Side-chain swaps in a minibinder against FrhD

The target was FrhD from Methanosphaera, possibly a single domain of it: MSYNHENLIVGCGNILFGDDGFGPKVIEYMKENNVEIPGDTCLIDGGTSAPHYIFTLPQDKWKNIIIIDIALLNKKPGTIEVLNLNQVKEEDRYMDIHGISATYPLHDLEDRINIQIVGCQPENVPQDMDLELTETLNASIPEAVEITIKLLNKMLK

The starting design was a 91-residue minibinder: SEQFLKTLFEIIEISKEIVKEVLYSQGNKEEGDKIVAKLQKLKDFVKDNPEKVPRDDMLDALARILHNFFQQIGINIPKETILSILRALAQ

Computed backbone of the complex, before any changes:
């Protein structure tokens, strides 16, 4: 798989733990529904691998990266916000990764690459395995896609 | 591959024995049994659904269970350190 594109849209999280699978599920939805993506853009089901294998080997073409993940927004479940790296601190992502690792390698790149997070407030991340999103987060997938495409269009200007 | 799953299952079984040895000896049989059950559930799920879940998600799930165990016995190892070790063992 080649990550040498101008723009990356990366779904992050572990699909084994309920709403923590949100990012990958949004990517799956975009691929299955053939969502039209502007620009030289790659859709990546990053799972838990992105911070270990993708973001540690930056490519010369990278201009924009959108990360889709859950985020602790202190808001109603299913609420989606666009965040930058300063708003997504290591401690603030404790529940989803401890999904700290999703953004950690990107801090050295933020001067050169525009990095934004589409974060969704989770309803439930169980301690036991569950392959299913809550109904609330599953229902938020189309909105996450819409926000991501609008965000990417703004970043391409 | 077959080798990744074999290694994963061996690590799970060793982990179950260690959890029992440590927590039972501390008089924490109930907590030991809960953690062993989570380890077994992960093994059974992966065994029944080997193609449904990326390998790294399987290792992350194991790291979460082991992190919980270490916290219960007073050992402060970040989950990411455990995951890095598991990645090295299962490569």
């Amino acid at each position: 798989m080649s990550y040498n594109h101008e723009n990356l849209i990366v779904g992050c999280g572990n699909i084994l733990f309920g709403d923590d699978g949100f990012g990958p599920k949004v990517i799956e939805y975009m691929k299955e529904n053939n969502v039209e993506i502007p620009g030289d853009t790659c859709l990546i089901d990053g799972g838990t691998s992105a911070p270990h294998y993708i973001f540690t080997l930056p490519q010369d073409k990278w201009k924009n990266i959108i990360i889709i993940d859950i985020a602790l927004l202190n808001k109603k479940p299913g609420t989606i916000e666009v965040l930058n790296l300063n708003q997504v601190k290591e401690e603030d992502r404790y529940m989803d990764i401890h999904g700290i690792s999703a953004t950690y390698p990107l801090h050295d790149l933020e001067d050169r690459i525009n990095i934004q997070i589409v974060g969704c407030q989770p309803e439930n991340v169980p301690q036991d395995m569950d392959l299913e999103l809550t109904e609330t987060l599953n229902a938020s997938i189309p909105e996450a896609v819409e926000i991501t495409i609008k965000l990417l269009n703004k970043m391409l200007k | 591959s077959e080798q990744f799953l074999k290694t994963l299952f061996e690590i799970i079984e060793i982990s179950k024995e260690i959890v029992k040895e440590v927590l039972y000896s501390q008089g924490n049989k109930e907590e030991g049994d809960k953690i062993v059950a989570k380890l077994q559930k992960l093994k059974d799920f992966v065994k029944d659904n080997p193609e449904k879940v990326p390998r790294d998600d399987m290792l992350d799930a194991l790291a979460r269970i082991l992190h919980n165990f270490f916290q219960q016995i007073g050992i402060n190892i970040p989950k990411e350190t455990i995951l890095s070790i598991l990645r090295a063992l299962a490569q």

All structures and effects described here were computed rather than measured, and may not reflect real binding.

The first variant changed the binder's lysine 41 to arginine, lysine 52 to methionine, arginine 64 to tyrosine and arginine 87 to glutamine. The predicted result was a large decrease in binding against the reference, the best design so far and here the starting one. No reliable pose emerged. Arg64 had rested on the target's Phe17 and formed a salt bridge with its Asp20. Tyrosine cannot supply that charge, a plausible cost, although any of the four swaps could have contributed.

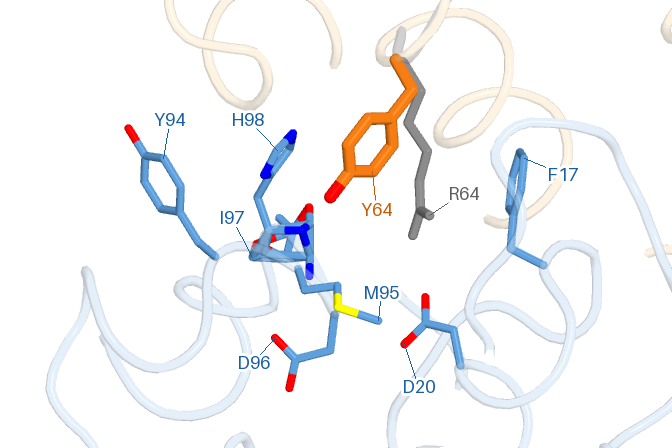
Arginine 64 to tyrosine, laid onto the earlier pose near the target's Phe17 and Asp20, with the old side chain gray, the new one orange and target residues blue. In every panel, a dashed line is a polar contact in that particular model; the text counts only contacts that most of the models share.

With aspartate 56 to leucine, alanine 61 to valine, glutamate 80 to glutamine and arginine 87 to leucine, predicted binding was far below the reference. The complex could not be modelled with confidence. Leucine could not replace the side-chain hydrogen bond from Asp56 to the target's Thr48, and valine may have crowded the target's Phe17, where Ala61 had packed.

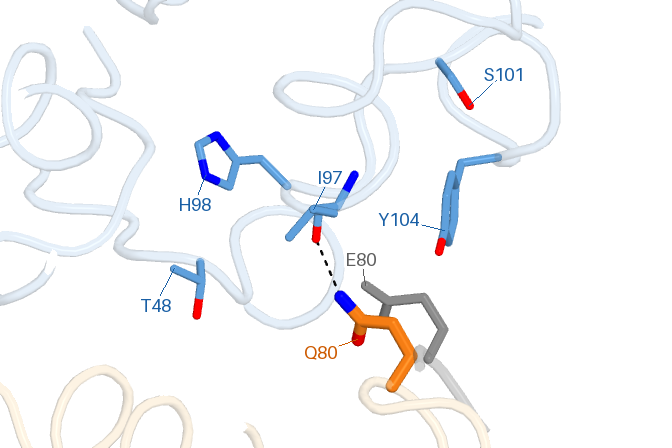
Glutamate 80 to glutamine, near the target's Ile97 and His98.

Swapping lysine 41 to glutamate, aspartate 60 to serine, lysine 79 to alanine and glutamate 80 to aspartate was expected to leave the binder less able to bind. Ser60 only brushed the target, whereas Asp60 had hydrogen-bonded to its Asn14 and packed on its Thr48. Positions 79 and 80 lost touch with the target's His98. The pose shifted, and Arg64 lost its salt bridge, which new contacts elsewhere apparently did not offset.

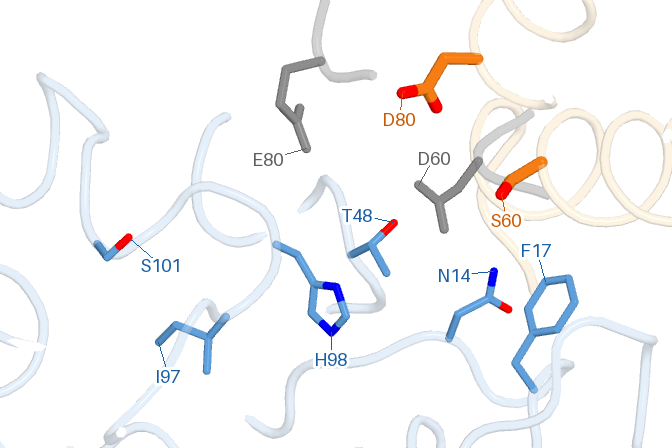
Aspartate 60 to serine and glutamate 80 to aspartate, with the target's Asn14, Thr48 and His98.

A variant combining lysine 41 to alanine, phenylalanine 45 to histidine, arginine 64 to glutamine and lysine 79 to tyrosine was predicted to bind far more weakly. Its placement was uncertain. Phe45 had lain against the target's Leu16, Met129 and Leu131, a nonpolar patch probably less suited to histidine. The charge facing the target's Asp20 was also removed.

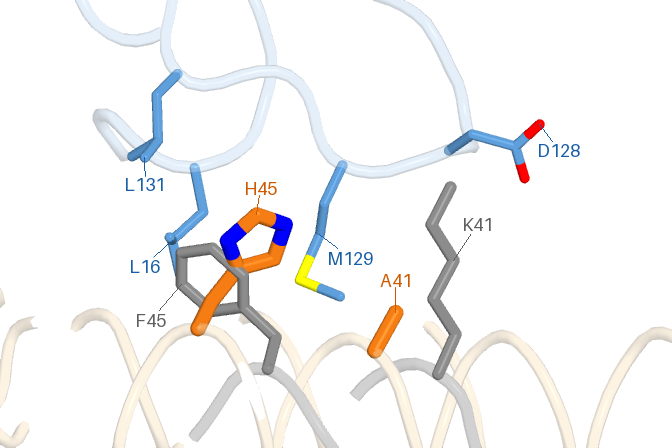
Phenylalanine 45 to histidine and lysine 41 to alanine, beside the target's Leu16, Met129 and Leu131.

Introduced into the reference, lysine 38 to glutamate and aspartate 60 to glutamate impaired predicted binding. Glu60 kept the contacts of the shorter aspartate, though Asp56 lost a backbone hydrogen bond to the target's Thr48. Lys38 had only grazed the target's Asp128, and glutamate put a like charge beside it, making repulsion a likely contributor.

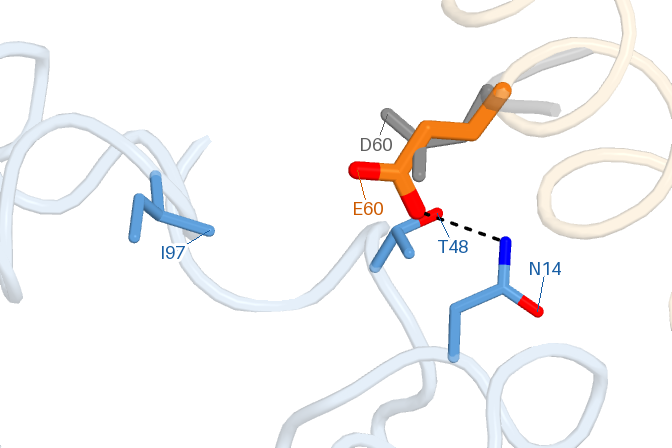
Aspartate 60 to glutamate, beside the target's Asn14 and Thr48.

With lysine 38 to glutamate, aspartate 56 to glutamine, alanine 61 to isoleucine and glutamate 80 to arginine, the modelled interaction suffered greatly. No dependable pose was found. Besides repeating the acidic swap at 38, the variant lengthened the side chain that had bonded to the target's Thr48 and put a branched one where alanine had met its Phe17. These effects could not be separated.

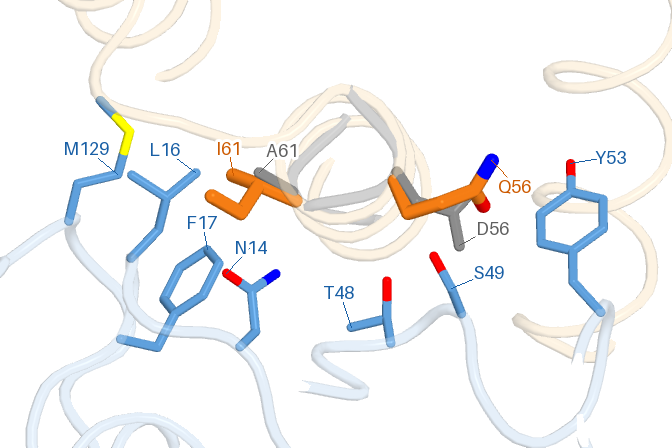
Alanine 61 to isoleucine and aspartate 56 to glutamine, laid onto the earlier pose near the target's Phe17 and Thr48.

For valine 53 to alanine with aspartate 57 to asparagine, the computed change in binding was an increase. Ala53 packed on the target's Ile15 as well as the Leu16 that valine had touched. Asn57 stayed on the target's Asn14 but gave up aspartate's bonds to Thr48, instead packing on Leu16 and bonding to the backbone of Ile15. An amide can donate a hydrogen bond to a backbone carbonyl, as a carboxylate cannot, which may have suited this loop. The binder's Asp56 also gained a bond to the backbone of the target's Ser49. This variant became the reference.

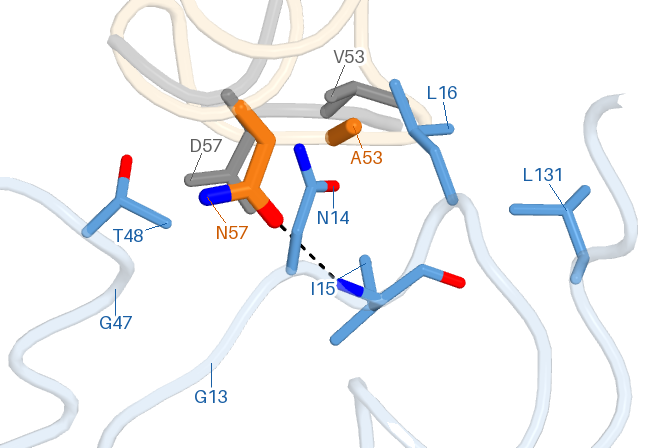
Aspartate 57 to asparagine and valine 53 to alanine, along the target's Asn14, Ile15 and Leu16.

Aspartate 56 to glutamate, together with asparagine 57 to aspartate, brought predicted binding down. Asp56 had made side-chain hydrogen bonds to the target's Thr48 and Ser49, whereas the longer Glu56 bonded only through its backbone, to Thr48, and leaned on Ser49. Asp57 turned back to Thr48, leaving Ile15 and Leu16. Either change could have been responsible.

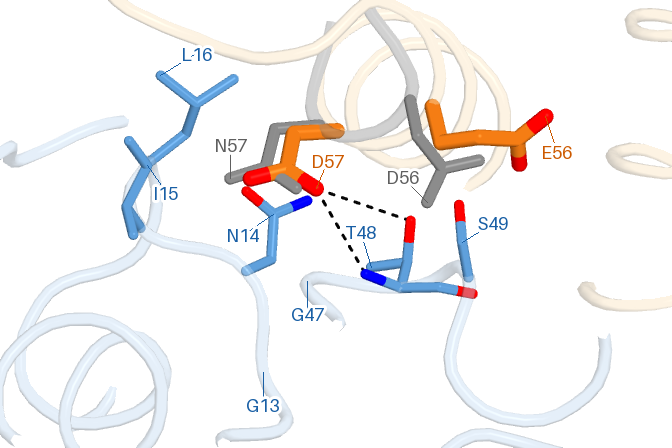
Asparagine 57 to aspartate and aspartate 56 to glutamate, with the target's Ile15, Thr48 and Ser49.

The variant with lysine 38 to arginine, lysine 41 to glycine, aspartate 60 to proline and arginine 64 to aspartate was thought to be much less able to bind. It could not be placed reliably. Asp64 would put an acid where arginine had paired with the target's Asp20, and Pro60 would forfeit the bond to its Asn14. Proline and glycine also tend to destabilize helices, and both fell within one.

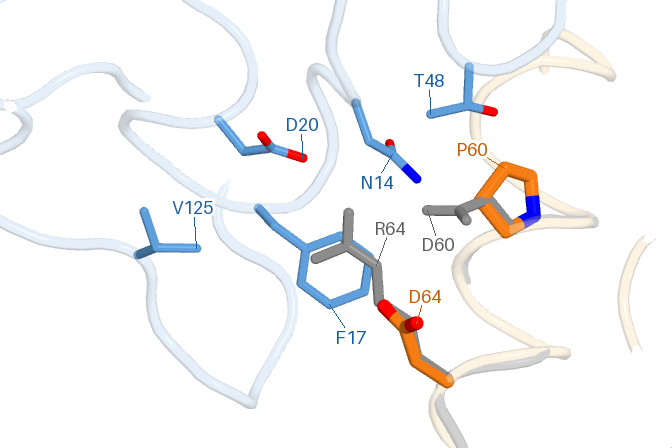
Arginine 64 to aspartate and aspartate 60 to proline, laid onto the earlier pose near the target's Asn14, Phe17 and Asp20.

Carrying asparagine 57 to aspartate and methionine 58 to glutamine, the binder was predicted to bind far more weakly. Asp57 left the target's Asn14, Ile15 and Leu16 for Thr48, and Asp56 lost bonds to Thr48 and Ser49, perhaps because two neighbouring acids competed for one site. Position 58 made only glancing contact before and after, though replacing methionine may have disturbed the binder's own packing.

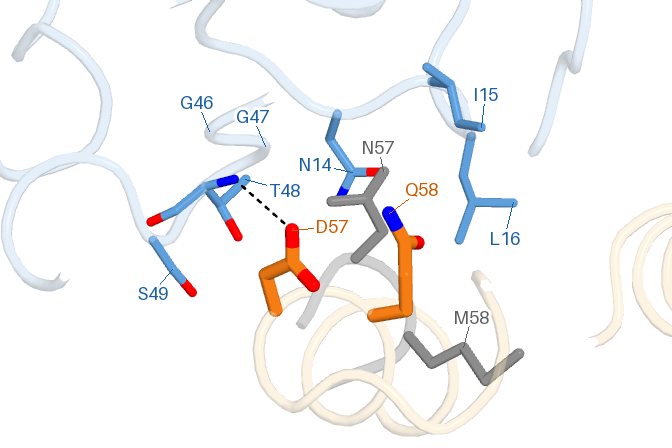
Asparagine 57 to aspartate and methionine 58 to glutamine, near the target's Asn14, Leu16 and Thr48.

Placed in the reference, aspartate 60 to serine and leucine 83 to phenylalanine severely impaired modelled binding. No pose was well supported. Serine may have been too short to keep aspartate's bond to the target's Asn14, while phenylalanine added nonpolar bulk where Leu83 had just reached the target's polar Thr48.

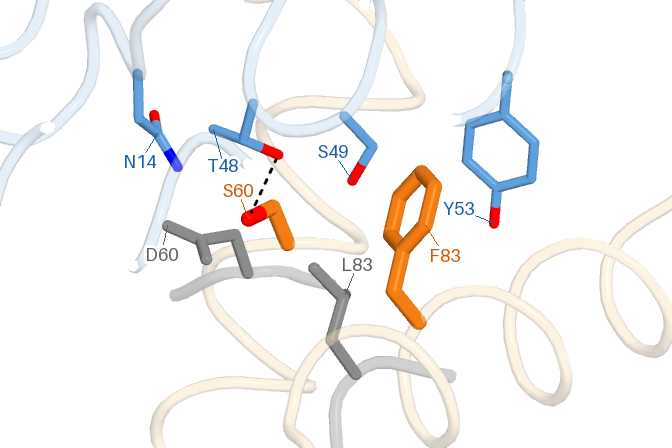
Aspartate 60 to serine and leucine 83 to phenylalanine, with the target's Asn14, Thr48 and Ser49.

With phenylalanine 9 to alanine and proline 54 to serine, the predicted interaction benefited. The contacts did not readily explain this. Position 9 had no steady contact with the target, and Ser54 lost proline's packing on the target's Ile15, as Ala53 and Asn57 also let go of that residue. The gain was a hydrogen bond from Lys41 to the backbone of the target's Met129. Both swaps were carried forward.

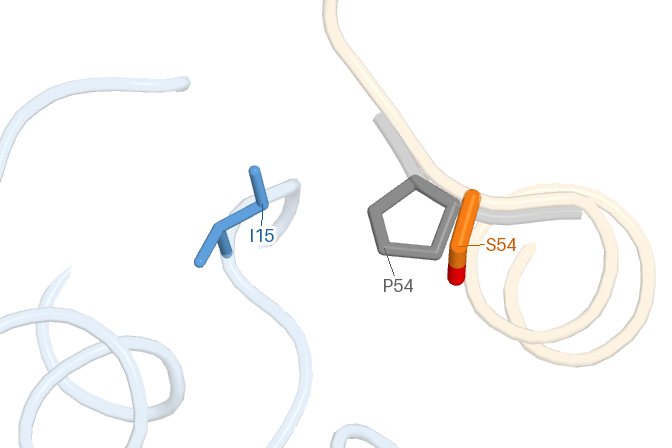
Proline 54 to serine, near the target's Ile15.

Aspartate 60 to valine with glutamate 80 to valine gave a large decrease in computed binding. Asp60 had sat close to the like charge of the target's Asp20, but removing it brought no net benefit here. Val60 could not hydrogen-bond to the target's Asn14 and scarcely met Thr48, and the salt bridge from Arg64 disappeared. Position 80 was peripheral in both forms, so position 60 seemed the likelier cause.

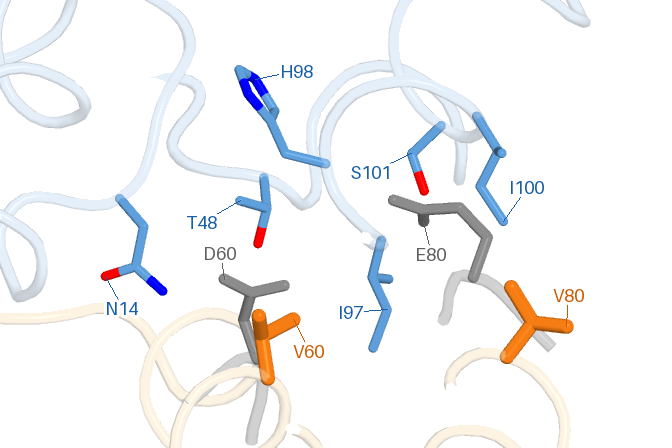
Aspartate 60 to valine and glutamate 80 to valine, with the target's Asn14, Thr48 and His98.

With glutamine 26 to leucine, glutamate 51 to glycine, asparagine 68 to glutamine and leucine 83 to lysine, predicted binding was up on the reference. Of the four new residues, only Lys83 made steady contact, hydrogen-bonding to the target's Thr48 and Ser49 where leucine had made none. A long, flexible donor plausibly suited that polar loop, although no variant tested it alone. Lys41 and Ala53 also regained packing on the target's Met129 and Ile15, respectively. All four swaps entered the reference.

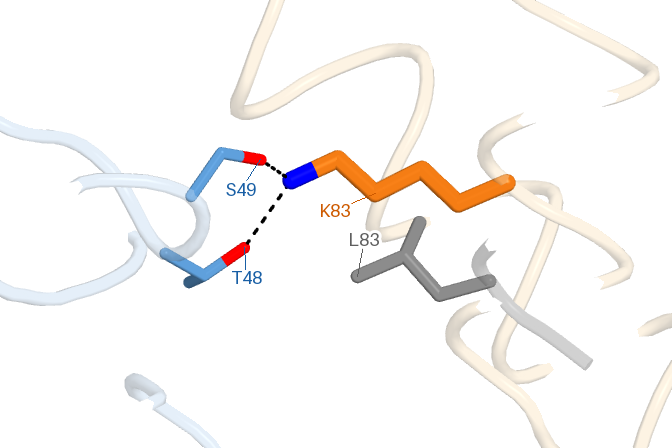
Leucine 83 to lysine, beside the target's Thr48 and Ser49.

Alanine 53 to proline and alanine 61 to tyrosine were expected to leave the binder much less able to bind. Pro53 gave up alanine's packing on the target's Ile15 and Leu16. Tyr61 touched more than alanine had, reaching the target's Leu16 and Met129 as well as Phe17, but its bulk may have pushed the partners out of register. Lys38 lost a salt bridge to the target's Asp128, and Arg87 a hydrogen bond to its Ser49. The reference stood.

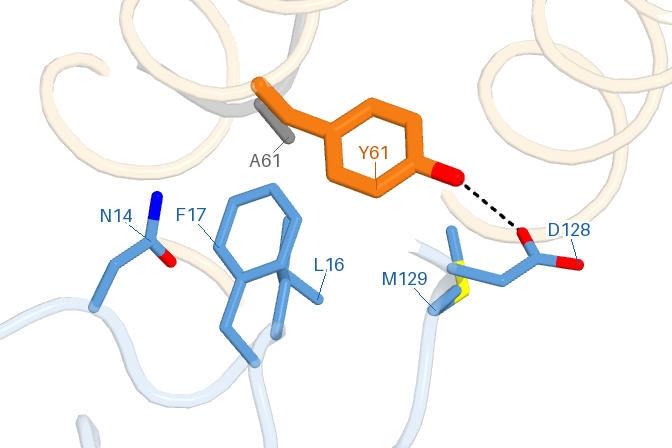
Alanine 61 to tyrosine, among the target's Leu16, Phe17 and Met129.

The best design overall was therefore the variant that introduced Lys83, which also retained Ala9, Ala53, Ser54 and Asn57. Its interface was modelled with confidence, and it was predicted to bind far better than the starting design.

Its sequence was: SEQFLKTLAEIIEISKEIVKEVLYSLGNKEEGDKIVAKLQKLKDFVKDNPGKASRDNMLDALARILHQFFQQIGINIPKETIKSILRALAQ

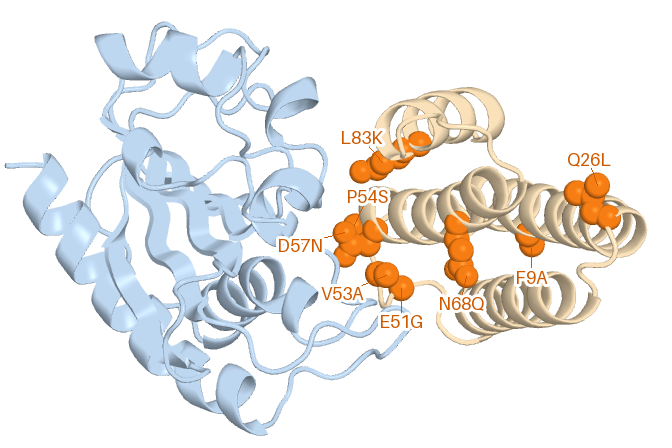
The final complex, with the target pale blue, the binder pale orange and side chains that differ from the start as orange spheres.

The predictions favored a binder that covered the target's nonpolar Leu16, Met129 and Leu131 with Phe45, supported by Leu42 and Lys41 on Met129, and kept small alanines at 53 and 61 against Ile15, Leu16 and Phe17. The target's polar loops were best met by short hydrogen-bonding side chains: Asn57 along Gly13 to Ile15, Asp60 at Asn14 and Thr48, and Asp56 at Thr48 and Ser49, with the longer Lys83 and Arg87 also reaching the latter loop. Positive charges at binder positions 38 and 64 answered the target's Asp128 and Asp20. Since swaps always came in combination, the cautions were inferences, but the predictions argued against acids at 38, 57 or 64, bulk at 61, proline at 53, and replacing Asp56 or Asp60.